The target is a copper chaperone from Lactobacillales, a small protein of the kind that ferries copper within cells. The site runs from a helix through a short loop into a strand, and the binder is an antibody Fv.

Target sequence: MKKTYQIEGMKCEGCAKTVQETLAQVVGVTEVTVDLNEKTATVTGDATGQALTAALKDTPYRLLSI

Starting design: VH: QVQLVQSGAEVKKPGSSVKVSCKASGGSISSFVLSWVRQAPGQGLEWMGWISPLLGRTNYAQKFQGRVIITADESSNTAYMELNSLKSEDTAVYYCAKRGRKQPGKGTISFIYAFDIWGQGTMVTVSS VL: DIVLTQTPLSLPVSLGDQASISCRSSQSLLNSDGITFLHWYLQKPGQSPKLLIYKVSDRFSGVPDRFSGSGSGTDFTLKISRVEAEDLGVYFCSQSTQSYRATFGAGTKLELK

Predicted starting complex, target first:
């Protein structure tokens, strides 16, 4: 499954890299693509939105459903 | 280039514990999902568990639940596997291995779902 | 857990022979994304396992093209077109389909006749 999420708080390349690395380690994720211009993360695999949200909880970034 | 270097061989008595280290170089351990896999003499490979140091999460094989503790120390770039209540059947070579990943383009991380880099192995012998 | 059954357990060959190793899983390894996480490793005597093939048929970096993988669902095959001395050792199939929890086949020892 492939799903795109809006990422609140992602404003720089360092932010994008942090979001990418964090989401990539969630169980069920096979691929993560972060687009800084669109402020999105596209996640491939069977990780839930809840698990992805939980992974970002200690970051300034928030995952929003589109 | 990522390398994983493990601590030296150990001889242990039944009932004791062992803690094997796995030091990474050529990359930060926080970028890895690391597994521990063991191999008894003349036998096959047995997965024990993995750790995501970045997320602070572990997952253990049912067989080892309650006896194995996998940890990581980001300041020393080292992961550890501790196996408690050792028995003679725990005699094995213990490997750390990282899950392979690729960066096919800027902004993308993709996993290959196999262990691409292995440590050299640590022989643990449990005998009375 | 998913059980992988390798056959044969021992495969005697002469150098230059073609070799074929089978791996059968207790359940389909095809995930909902159409990807199959079946991999092959070679362990030479006294060494750590080394990745040969991932996702059924993709050769890992530096692996010669005499190695090929095929299969789908529950039945998978590793082929070596012409066995060389450095190919001797134990071959393991492995899967990582469920929550990255790996399981391994029992191994196939490729050895000289």
């Amino acid at each position: 499954m492939k799903k795109t999420y809006q990422i609140e708080g992602m404003k720089c390349e360092g932010c994008a890299k942090t979001v990418q690395e964090t989401l990539a380690q969630v169980v069920g994720v096979t691929e993560v693509t972060v687009d800084l211009n669109e402020k999105t993360a596209t996640v491939t695999g069977d990780a839930t939105g809840q698990a992805l949200t939980a992974a970002l909880k200690d970051t300034p970034y928030r995952l929003l459903s589109i | 280039q990522v390398q994983l270097v493990q601590s030296g061989a150990e001889v242990k008595k039944p009932g004791s514990s062992v803690k094997v280290s796995c030091k990474a170089s050529g990359g930060s351990i926080s970028s890895f999902v690391l597994s521990w896999v063991r191999q008894a003499p003349g036998q096959g490979l047995e997965w024990m568990g993995w750790i995501s140091p970045l997320l602070g999460r572990t997952n253990y094989a049912q067989k080892f639940q309650g006896r194995v503790i996998i940890t990581a120390d980001e300041s020393s770039n080292t992961a550890y596997m501790e196996l408690n209540s050792l028995k003679s059947e725990d005699t094995a070579v213990y490997y750390c291995a990282k899950r392979g990943r690729k960066q096919p383009g800027k902004g993308t991380i993709s996993f290959i779902y196999a262990f691409d880099i292995w440590g050299q192995g640590t022989m643990v012998t449990v005998s009375s | 857990d998913i059980v992988l059954t390798q056959t044969p357990l021992s495969l005697p060959v002469s150098l230059g022979d073609q070799a074929s190793i089978s791996c059968r899983s207790s359940q389909s390894l095809l995930n909902s994304d159409g990807i199959t996480f079946l991999h092959w490793y070679l362990q030479k005597p006294g060494q750590s396992p080394k990745l040969l093939i991932y996702k059924v048929s993709d050769r890992f970096s530096g692996v010669p093209d005499r190695f090929s993988g095929s299969g789908s669902g529950t039945d998978f095959t590793l082929k070596i077109s012409r066995v060389e001395a450095e190919d001797l050792g134990v071959y393991f199939c492995s899967q990582s389909t469920q929550s990255y929890r790996a399981t391994f086949g029992a191994g196939t020892k490729l050895e000289l006749k």

Every structure and binding effect here is computed, not measured. Binder residues carry H: for the heavy chain or L: for the light, while target residues have no prefix. Numbering is sequential along each chain and follows no antibody scheme. Each round alters the template, the best design so far, and is compared with it.

## Round 1: H:32 and H:106

What happens if we change H:phenylalanine 32 to threonine and H:lysine 106 to glycine? Predicted binding is about the same, and the template stays. Either residue at H:32 only grazes Gln25. H:Lys106 brushes Glu13, while the glycine brushes Thr33 and Val34. Neither large side chain seems to have had much to lose.

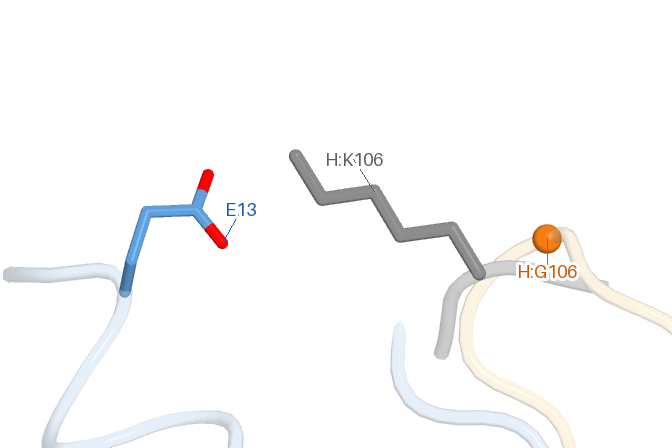
H:lysine 106 to glycine, with the old side chain in gray, the new residue in orange and the target's Glu13 in blue. Only one of the repeated predictions is pictured each time, with dashes for its possible hydrogen bonds; the text follows the consensus of the predictions, so the two can differ.

## Round 2: H:110

How does the site take H:serine 110 to aspartate? Predicted affinity falls sharply. The serine lies against Glu31 and hydrogen-bonds to it, whereas the variant cannot be placed reliably. A likely reason is that aspartate trades a hydrogen-bond donor for a negative charge beside another carboxylate.

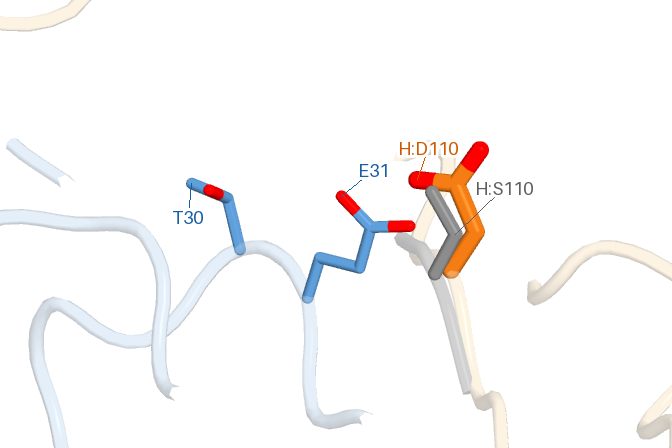
H:serine 110 to aspartate, with the target's Thr30 and Glu31.

## Round 3: H:109 and L:33

What about H:isoleucine 109 to valine with L:aspartate 33 to lysine? The predicted effect is roughly neutral, and neither is kept. Valine, one carbon smaller, loses touch with Glu21 and Ala24 but retains the packing against Gln20 and the backbone hydrogen bond with Val32. The lysine gives up the aspartate's bond to the Met1 backbone. Those lost contacts look dispensable, unless the replacements offset each other.

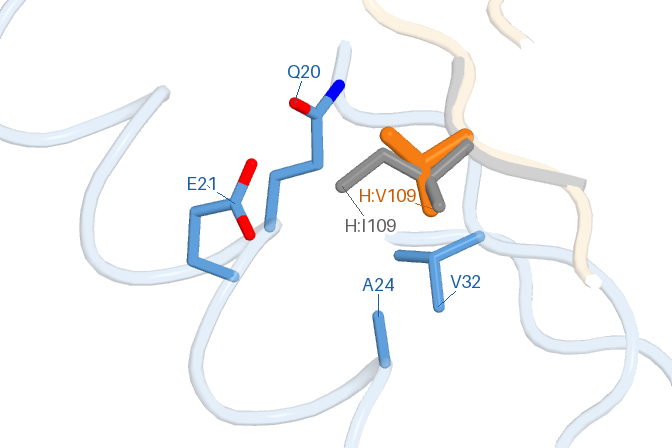
H:isoleucine 109 to valine, with the target's Gln20, Glu21, Ala24 and Val32.

## Round 4: H:52 and H:101

Where do H:serine 52 to asparagine and H:arginine 101 to serine take us? The pair comes out far behind in the prediction, with no dependable bound structure. In the template, H:Ser52 hydrogen-bonds to Gln25 and H:Arg101 forms a salt bridge with Glu21. Disturbing either could be responsible.

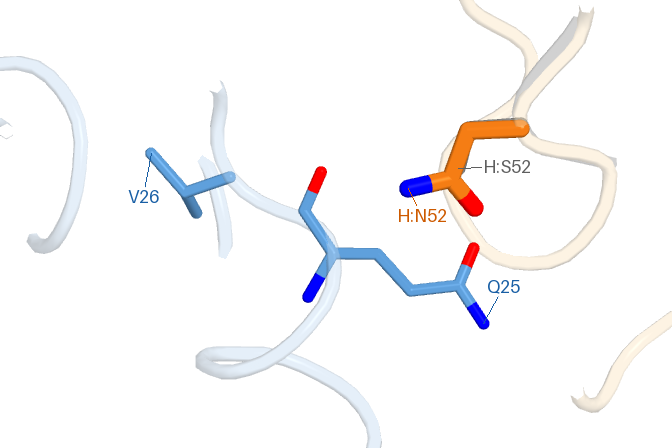
H:serine 52 to asparagine, overlaid on the template's pose beside the target's Gln25 and Val26.

## Round 5: H:30 and H:52

What would you expect from H:serine 30 to isoleucine and H:serine 52 to tyrosine? Predicted binding is much weaker, and the variant's placement is uncertain. Both serines hydrogen-bond to Gln25, but H:Ser30 uses its backbone, which isoleucine also has. Suspicion therefore leans toward the bulky tyrosine, without proof.

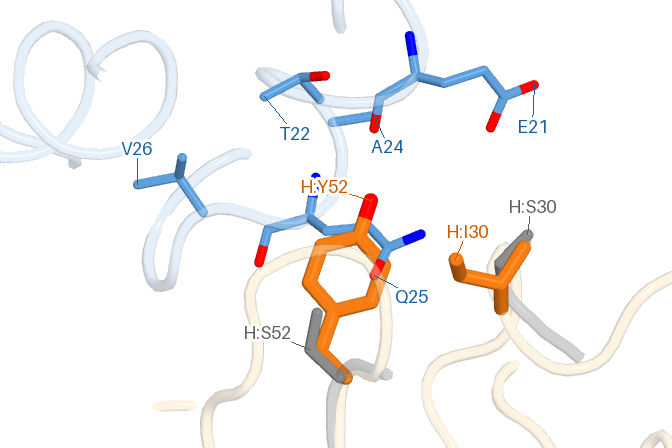
H:serine 30 to isoleucine and H:serine 52 to tyrosine, overlaid on the template's pose near the target's Glu21, Gln25 and Val26.

## Round 6: H:31 and H:109

And H:serine 31 to alanine with H:isoleucine 109 to asparagine? These are strongly disfavored by the calculation, which settles on no clear complex. H:Ser31 only skims Glu21 and Gln25, while H:Ile109 rests on Gln20, Glu21 and Ala24. A polar amide may suit that packing role poorly, though the alanine could share the blame.

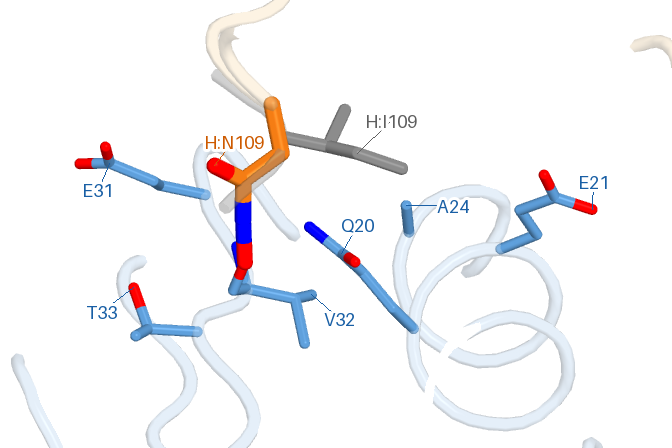
H:isoleucine 109 to asparagine, with the target's Gln20, Glu21, Ala24 and Val32.

## Round 7: H:55 and H:99

What follows from H:leucine 55 to proline and H:arginine 99 to phenylalanine? Predicted affinity rises, and both enter the template. The contacts do not readily explain it. Proline loses leucine's packing on Gln25 and Val26, and neither residue at H:99 touches the target consistently. Nearby, H:Ser52 swaps its Gln25 hydrogen bond for contact with Val27, and H:Pro53 meets Gln25 in place of H:Leu54.

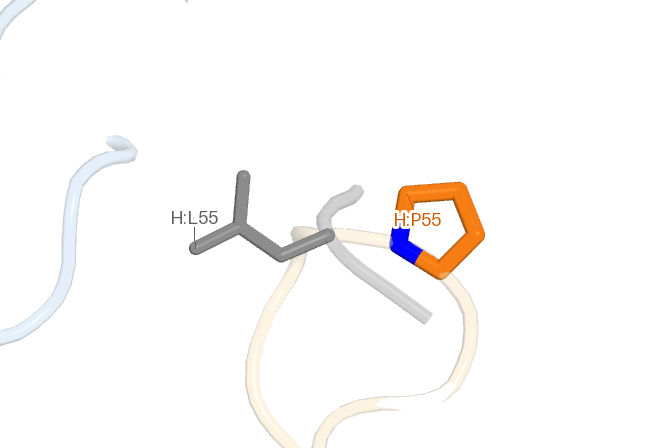
H:leucine 55 to proline, with the old binder overlaid on the new pose and no target residue near enough to draw.

## Round 8: H:50 and H:113

How do H:tryptophan 50 to histidine and H:tyrosine 113 to arginine fare? The predicted effect is strongly negative, leaving no trustworthy structure. H:Trp50 covers Val27, while H:Tyr113 lies on Val29 and hydrogen-bonds to the backbone of Gly28 and Val29. This nonpolar loop plausibly prefers broad aromatic rings to a smaller polar ring or a charge.

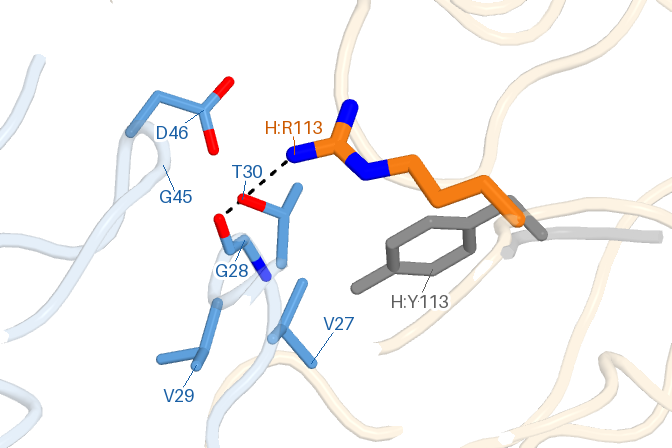
H:tyrosine 113 to arginine, with the target's Val27, Gly28, Val29 and Thr30.

## Round 9: H:55

What if we return H:proline 55 to leucine? The variant comes out ahead in the prediction and becomes the template. Where proline made no lasting contact, leucine reaches Gln25, Val26 and Ala55, and the bond from H:Ser52 to Gln25 returns. Only H:Phe99 now differs from the start, so it earns the credit for the net gain. It presumably acts indirectly, perhaps by supporting the CDR-H3 loop.

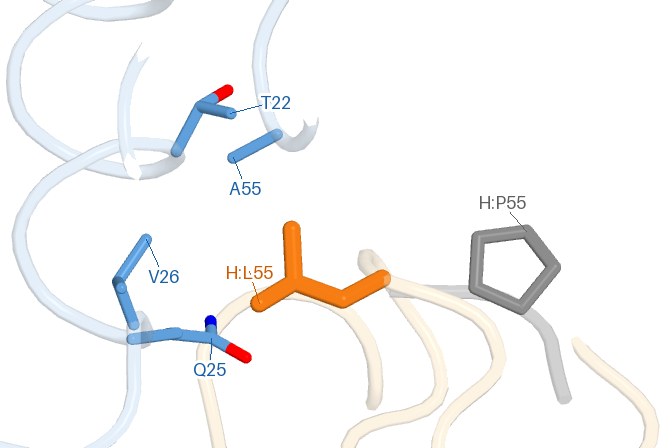
H:proline 55 to leucine, with the old binder overlaid on the new pose beside the target's Thr22, Gln25, Val26 and Ala55.

## Round 10: H:106 and L:37

What comes of H:lysine 106 to leucine and L:phenylalanine 37 to serine? Predicted affinity falls steeply. H:106 has little contact before or after, but the serine loses the ring's packing against Thr30, and L:Ser99 loses a bond to the Gly28 backbone. The missing ring is the likelier cause, although it is not tested alone.

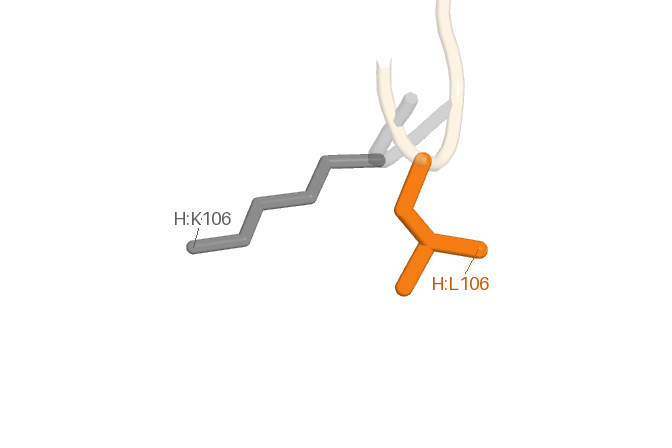
H:lysine 106 to leucine, with no target residue near enough to draw.

## Round 11: H:52

What does H:serine 52 to glycine do by itself? Predicted binding is far weaker. The hydroxyl's bond to Gln25 disappears, leaving only a glancing contact with Val27, and H:Val33 and H:Leu55 also come off Gln25. Together with the asparagine and tyrosine variants, this suggests a position suited to a small hydroxyl side chain. The bond may not be the whole story, since round 7 tolerates its loss.

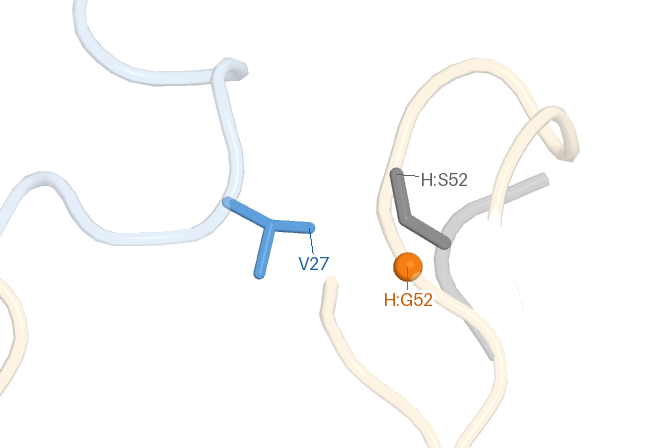
H:serine 52 to glycine, with the old binder overlaid on the new pose beside the target's Val27.

## Round 12: H:108 and H:113

Which way do H:threonine 108 to methionine and H:tyrosine 113 to glutamate move things? They are heavily disfavored by the calculation, and no reliable complex emerges. H:Thr108 leans on Glu31 and hydrogen-bonds to Thr33, and methionine lacks its hydroxyl. Glutamate removes the ring lying over Val29 and Thr30. A charge may be unwelcome at H:113, but here, as with arginine, a second replacement clouds the answer.

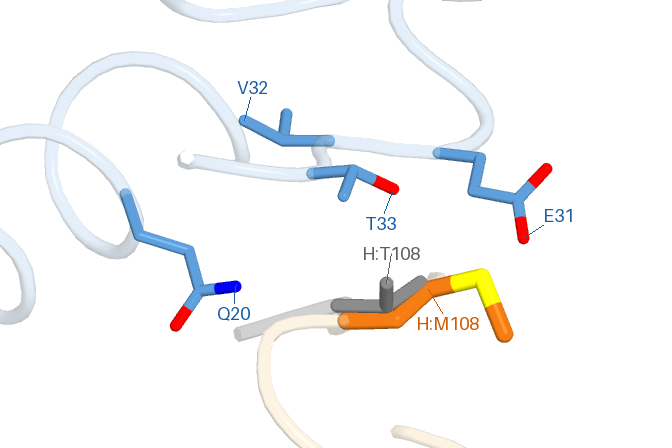
H:threonine 108 to methionine, with the target's Gln20, Glu31, Val32 and Thr33.

## Round 13: H:55 and L:99

How about H:leucine 55 to tyrosine with L:serine 99 to glutamine? This design comes out far behind in the prediction. Tyrosine still meets Val26 and Ala55 but misses Gln25. Glutamine loses the serine's contact with Val27 and its bond to the Gly28 backbone, while L:Tyr100 shifts from Gln25 to Gly28. Either larger side chain may unsettle the fit around this loop.

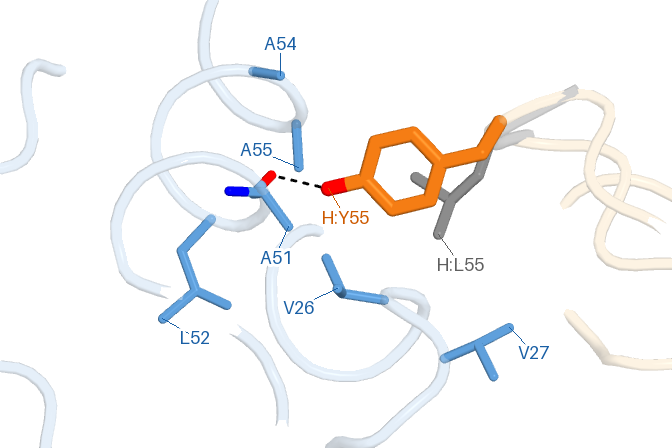
H:leucine 55 to tyrosine, with the old binder overlaid on the new pose near the target's Val26, Val27 and Ala55.

## Round 14: H:109 and H:111

What do H:isoleucine 109 to valine and H:phenylalanine 111 to leucine do together? Predicted binding is much stronger, and both join the template. Valine again keeps Gln20 while releasing Glu21 and Ala24. Phenylalanine packed only against Ala24, whereas leucine fits against Ala24, Val29 and Thr30. Both backbone bonds to the strand survive. The branched leucine may match this surface better than a flat ring, but the gain belongs to the pair.

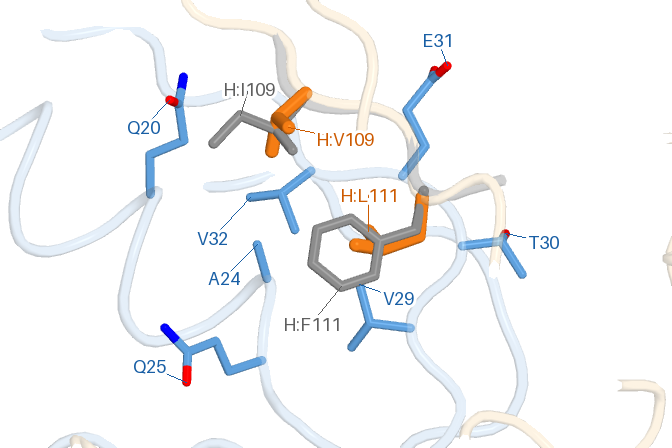
H:isoleucine 109 to valine and H:phenylalanine 111 to leucine, with the target's Gln20, Ala24, Val29, Thr30 and Val32.

## Round 15: H:33 and H:109

What is your guess for H:valine 33 to serine and H:valine 109 to histidine? The predicted effect is large and negative, with the bound arrangement unresolved. The valines sit against Gln25 and Gln20 respectively. Serine offers less nonpolar surface, and histidine may be too bulky or polar beside the backbone pairing with Val32.

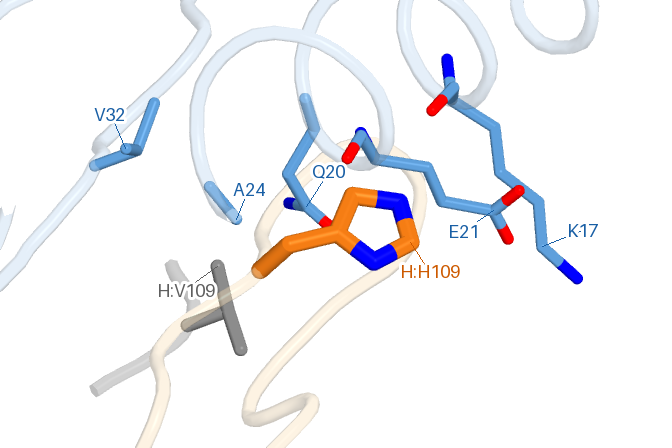
H:valine 109 to histidine, overlaid on the template's pose near the target's Gln20, Glu21, Ala24 and Val32.

## Round 16: H:109

And H:valine 109 to leucine? Predicted affinity is essentially unchanged, so valine stays. Leucine makes the same contact with Gln20 and the same backbone bond with Val32, suggesting that aliphatic character matters more here than exact shape.

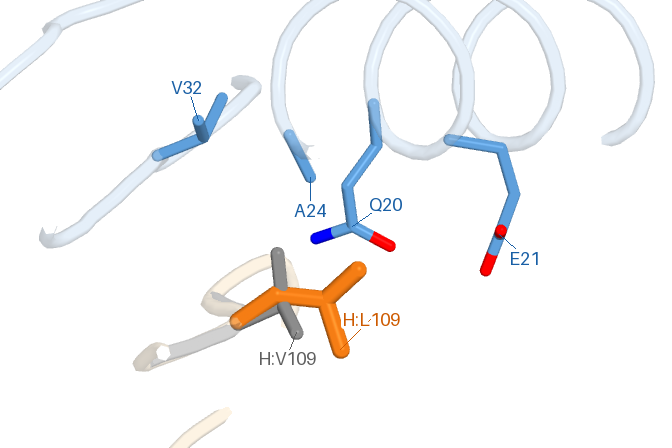
H:valine 109 to leucine, with the target's Gln20, Glu21, Ala24 and Val32.

## What the target asks for

The best design is that of round 14, with predicted binding far stronger than at the start. It carries H:arginine 99 to phenylalanine, H:isoleucine 109 to valine and H:phenylalanine 111 to leucine.

Final design: VH: QVQLVQSGAEVKKPGSSVKVSCKASGGSISSFVLSWVRQAPGQGLEWMGWISPLLGRTNYAQKFQGRVIITADESSNTAYMELNSLKSEDTAVYYCAKFGRKQPGKGTVSLIYAFDIWGQGTMVTVSS VL: DIVLTQTPLSLPVSLGDQASISCRSSQSLLNSDGITFLHWYLQKPGQSPKLLIYKVSDRFSGVPDRFSGSGSGTDFTLKISRVEAEDLGVYFCSQSTQSYRATFGAGTKLELK

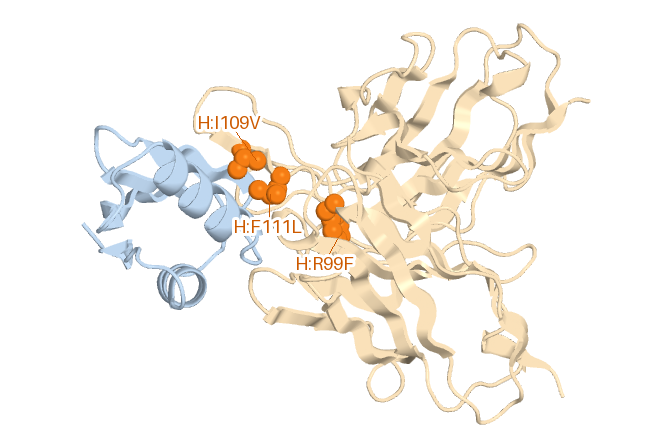
The final complex, with the target in pale blue, the binder in pale orange and the side chains that differ from the start as orange spheres.

The predictions favor a CDR-H3 whose backbone pairs with the target's strand, joining H:107, H:109 and H:111 to Val34, Val32 and Thr30. Along it they favor a branched aliphatic residue at H:109, serine at H:110 facing Glu31, and leucine at H:111, with phenylalanine at H:99 away from direct contact.

From Gln25 to Thr30, they favor a small hydroxyl at H:52 and leucine at H:55. Paired replacements suggest, less firmly, keeping aromatic rings at H:50, H:113 and L:37, and serine at L:99. The calculations argue against an acid facing Glu31, glycine at H:52 and proline at H:55, and probably also against bulk at H:52, polar residues at H:109 and charge at H:113.